Side-chain edits in a minibinder against bacterial TsaE

A loop methionine, with its long and pliable nonpolar side chain, marks this site on TsaE, a bacterial protein of tRNA threonylcarbamoyladenosine biosynthesis. The site also includes a short helix and several strand residues, and the binder is a helical design of 67 residues. All structures and binding effects described here are computed, and none has been measured.

Target sequence: MGSPADLASWTAGFITRSGEETERAAEAFAALLPPDTVLTLEGDLGTGKTTFVRGLVRGLGVTGDITSPSFALLNVHEGRRQVFHVDAYRLQAGAGLDDLMIWDVARSPWNVLVEWPERVATHLPRGLWKLKASILADGGHRYDLTLPG

Starting binder: SLLEAMIEVVIEIIEQTIEAIEETIEKIEEAGSRMSPEELRNLIRRLDVLIRLAIKIIRRLIELLNQ

At the start, the binder's first helix meets target L73 through I13 and Q16. Its second helix runs from target E78, past V76, F84 and V105, to that methionine, M101. Each variant is made from the best design so far, called the template, and is compared with it.

The first variant combines Q16→F and E19→S in the first helix. Binder Q16 rests against target L73 and hydrogen bonds to its backbone, while E19 has no lasting contact. The prediction puts this variant about level with the template, which stays. F16 lies against target L73 and R90, so the ring's packing may offset the lost hydrogen bond.

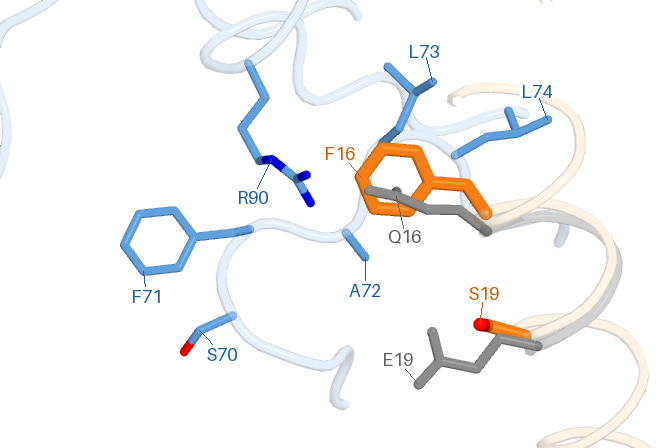
Q16→F and E19→S near target L73 and R90, with old side chains in gray, new ones in orange and target residues in blue. The close-ups each come from a single predicted structure, whose polar contacts are dashed; the text goes by what most predictions agree on, which may be fewer bonds.

Next come E19→R and E23→D, at first-helix positions that have no steady partner on the target. The predicted standing hardly moves, and neither edit is kept. R19 and D23 find no partner either, which probably explains why even a charge reversal matters so little.

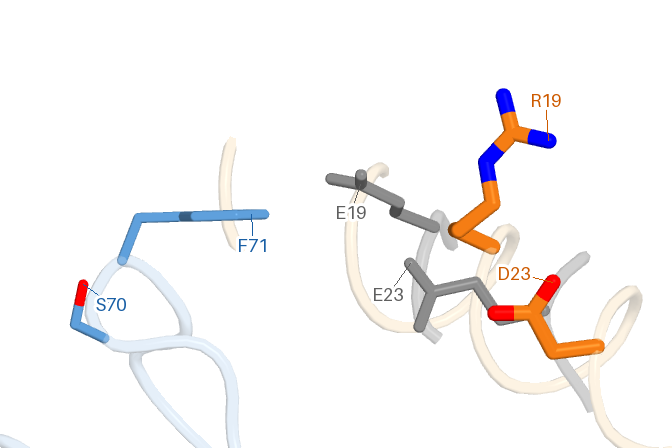
E19→R and E23→D, shown with target S70 and F71.

In the second helix, N42→R and R60→I replace an asparagine lying against target E78 and an arginine lying against target M101. This variant comes out far behind in the prediction. It cannot be placed reliably on the target, so there are no new contacts to explain the loss or assign it to either edit.

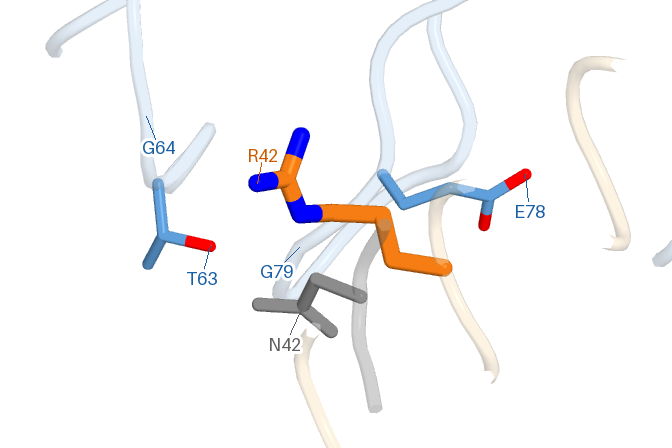
N42→R, shown with target T63, E78 and G79.

L53→W and K56→M alter the middle of that helix. Both original residues touch target M101 and V105, and K56 also reaches D104. The prediction leaves the pair far behind the template, with no dependable bound arrangement. Tryptophan may be too bulky for the leucine's space, though losing the lysine could also contribute.

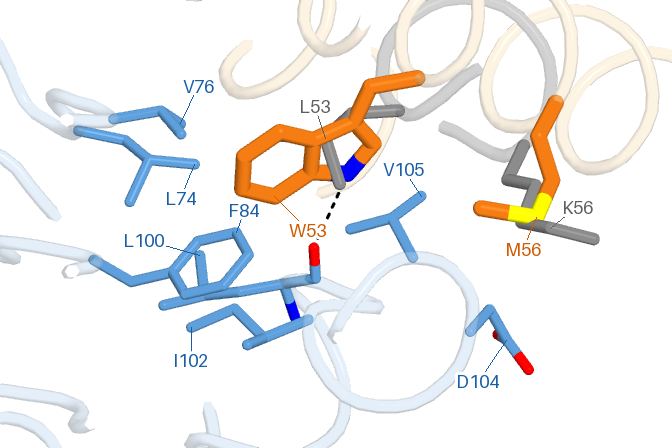
L53→W and K56→M among target L100, D104 and V105.

Another variant joins E19→T, away from the contacts, with L53→V, which shortens the side chain facing target M101 and V105. It comes out behind in the prediction, and its position on the target is uncertain. Valine is the likelier cause, since it has less reach than leucine and suits a helix less well, and earlier variants tolerate edits at position 19.

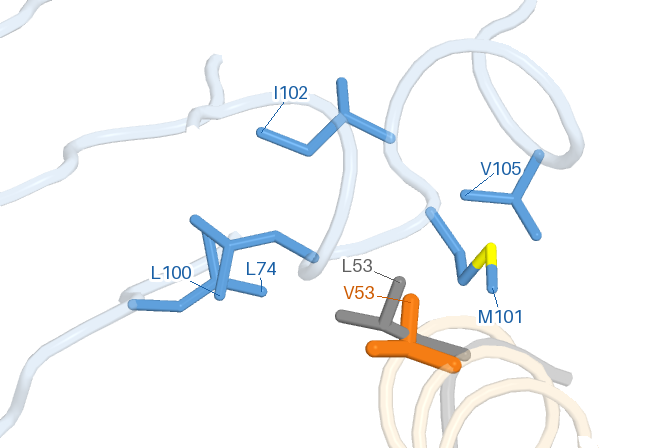
L53→V, shown with target L74, M101 and V105.

L53→V is then paired with Q16→I, replacing both that leucine and the glutamine bonded to the backbone of target L73. This variant falls behind in the prediction, so the starting design remains the template. No trustworthy contacts are available. Isoleucine cannot make the glutamine's hydrogen bond, but the valine shared with the previous variant is the simplest explanation for both results.

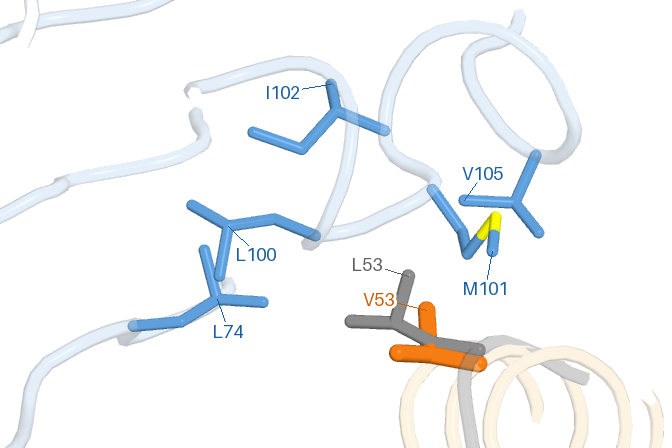
L53→V beside target L100, M101, I102 and V105.

V49→T is a single edit in the second helix, where the valine sits against target V76, F84 and V105. It comes out far ahead in the prediction and becomes the template. T49 still touches V76 and F84, and it now hydrogen bonds to target E78 and Q82, although both it and binder K56 lose touch with V105. Threonine has nearly the shape of valine, with a hydroxyl in place of a methyl. That appears to suit a spot where nonpolar and polar target side chains meet.

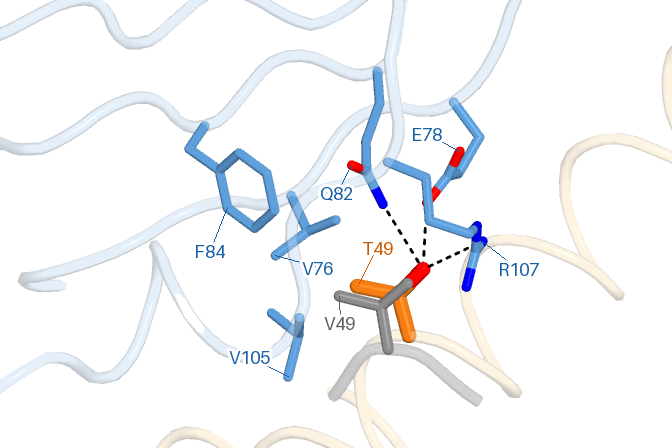
V49→T among target V76, E78, Q82 and F84.

I13→Q and R52→E involve both helices. Binder I13 contacts target L73 and L100, while R52 sits near the similarly charged target R107. The result is roughly a tie in the prediction, and the template stays. E52 forms a salt bridge with R107 and touches V105, but Q13 only grazes target L74, D99 and L100. Other contacts shift too, including the loss of a salt bridge from binder R60 to target D99. Better charge pairing and poorer nonpolar packing may cancel out.

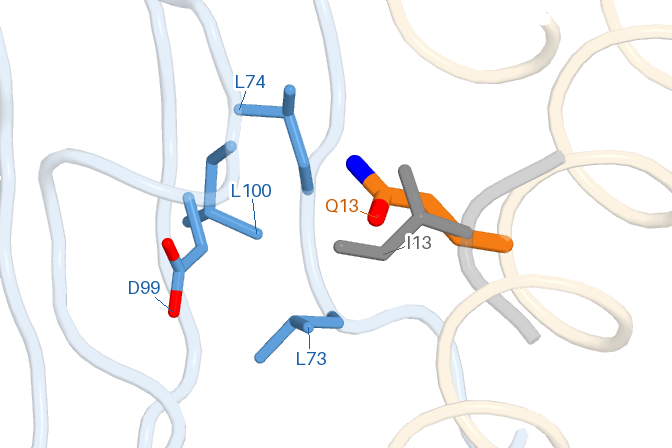
I13→Q, shown with target L73, L74, D99 and L100.

R60→I now appears alone. In the template, this arginine lies along target M101 and pairs with D99. The edit lands behind in the prediction and is dropped. I60 still touches M101 but has no charge to offer D99, which points to the missing salt bridge as the cost.

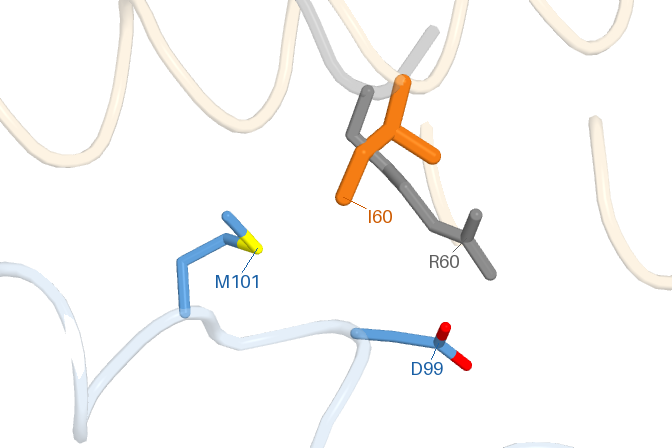
R60→I beside target D99 and M101.

E38→H and L53→F replace a second-helix glutamate that only brushes target T63 and the leucine against target M101 and V105. In the prediction, this variant trails the template by a wide margin. H38 remains peripheral, while F53 keeps V105, leaves M101 and meets target L74 and I102. The ring probably fits poorly despite its new neighbors, in line with the earlier tryptophan variant, although neither edit is isolated.

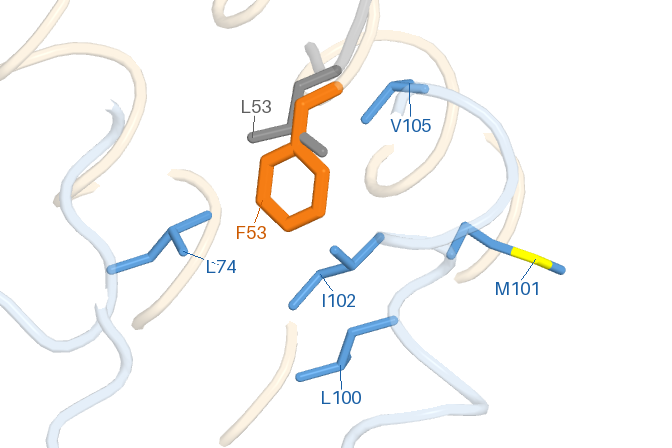
L53→F among target L74, M101, I102 and V105.

Back in the first helix, I13→L comes with A20→Q. The isoleucine touches target L73 and L100, and the alanine makes no consistent contact. The pair comes out ahead in the prediction, and both edits enter the template. L13 keeps the old partners and adds target L74, while Q20 hydrogen bonds to the backbone of L74 and V76. Elsewhere, binder M6 meets target A95 and T49 regains V105. Either the added packing or the glutamine's reach to the strand could account for the gain.

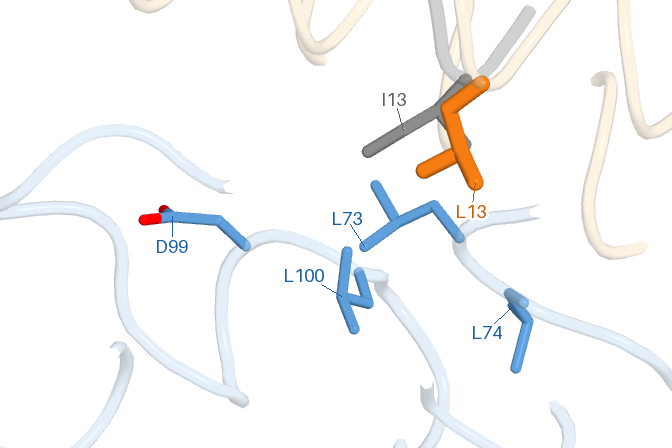
I13→L, shown with target L73, L74 and L100.

V9→Q and I57→Y replace a first-helix valine resting on target L91 and a second-helix isoleucine that scarcely reaches M101. The prediction places this variant ahead, making it the new template. Q9 lies against target L73 and Q92 and hydrogen bonds to the Q92 backbone. Y57 covers target L100 and M101 and bonds to the L100 backbone. Binder A5, M6 and L53 give up some packing, but combining surface contact with backbone bonds seems to outweigh that. The share of each edit is unknown.

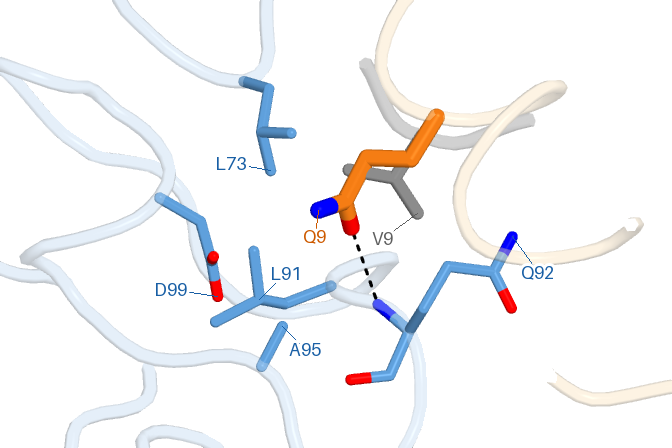
V9→Q near target L73, L91 and Q92.

R45→K exchanges one positive side chain for another where the second helix meets target E78. It makes little difference in the prediction, so R45 stays. K45 touches the same glutamate, suggesting that either long, basic residue serves here.

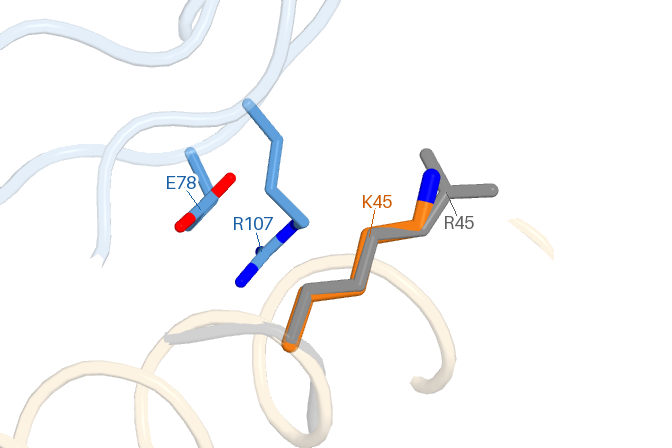
R45→K, shown with target E78 and R107.

Q20→T and Y57→H put a smaller side chain in each helix. Binder Q20 touches target N75 and bonds to the backbone of L74 and V76, while Y57 covers L100 and M101 and bonds to the L100 backbone. The variant comes out behind in the prediction and is set aside. T20 has no stable contact, and H57 keeps the hydrogen bond and M101 but no longer packs against L100. Reduced reach at one or both positions is the likely reason.

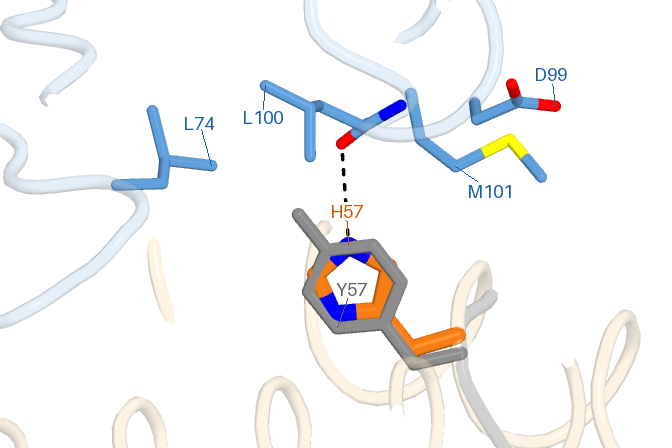
Y57→H beside target L100 and M101.

E39→H and R46→K both lie in the second helix. Binder E39 skims target T63, and R46 touches E78 while hydrogen bonding to N75 and the backbone of V76. Variant and template are about even in the prediction, and the template stands. H39 only skims target T63 and G64. K46 loses the N75 bond but keeps the other contacts, which may be the more important ones.

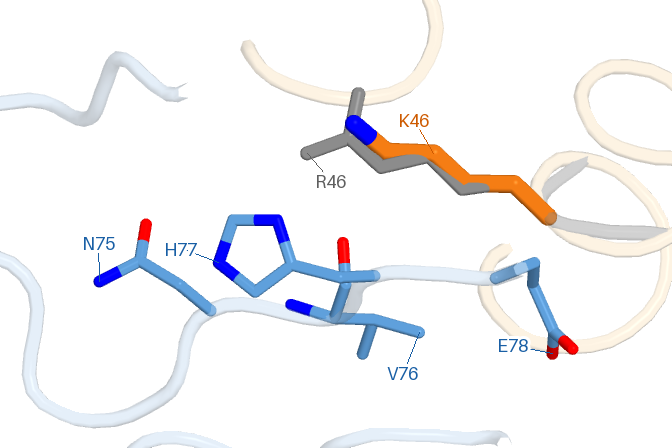
R46→K near target N75, V76 and E78.

Q20→R and K56→F replace the glutamine bonded to the target's strand backbone and the lysine against target M101 and D104. The prediction ranks this variant behind the template. F56 keeps the lysine's neighbors and adds V105, but R20 makes only glancing contact with N75, and binder Q9 loses target L73. As with threonine at position 20, the missing backbone bonds are a plausible cause, though removing a positive charge beside D104 could also matter.

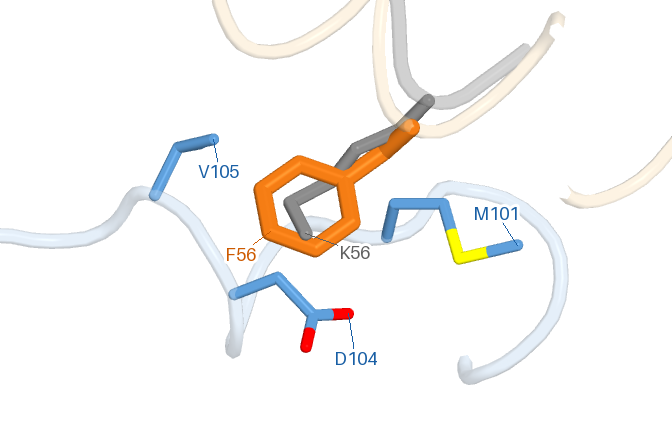
K56→F beside target M101, D104 and V105.

The best design overall carries V9→Q, I13→L, A20→Q, V49→T and I57→Y. It comes out far ahead of the start in the prediction, with a confidently modelled interface.

Final binder: SLLEAMIEQVIELIEQTIEQIEETIEKIEEAGSRMSPEELRNLIRRLDTLIRLAIKYIRRLIELLNQ

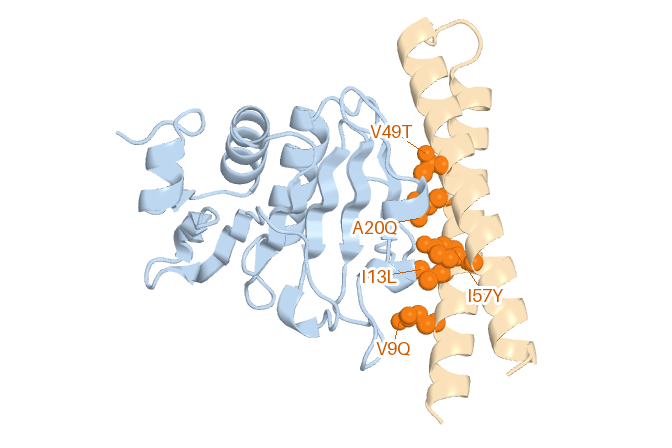
The final complex, with the target in pale blue, the binder in pale orange and side chains that differ from the start as orange spheres.

For this face of TsaE, the predictions favor a nonpolar center bordered by side chains that hydrogen bond to the target. The clearest case is binder position 49, where threonine fits against target V76 and F84 and, in the final model, bonds to E78, Q82 and R107. Leucine suits binder position 13, against target L73 and L100, and position 53, against M101 and V105.

Around that center, the predictions favor side chains long enough to reach the target's backbone: glutamine at binder position 9 for target Q92, glutamine at 20 for L74 and V76, and tyrosine at 57 for L100. The support for these comes from paired edits. Arginine or lysine serves at binder positions 45 and 46 beside target E78. Arginine is preferred to isoleucine at 60, although its salt bridge to D99 is absent from the final model. Binder positions 19, 23 and 39 tolerate the edits tried.

The predictions argue against shortening binder L53 to valine or enlarging it to an aromatic ring, and against replacing Q20 with a residue that misses the strand backbone. Every variant with such an edit comes out behind, though each also carries a second edit.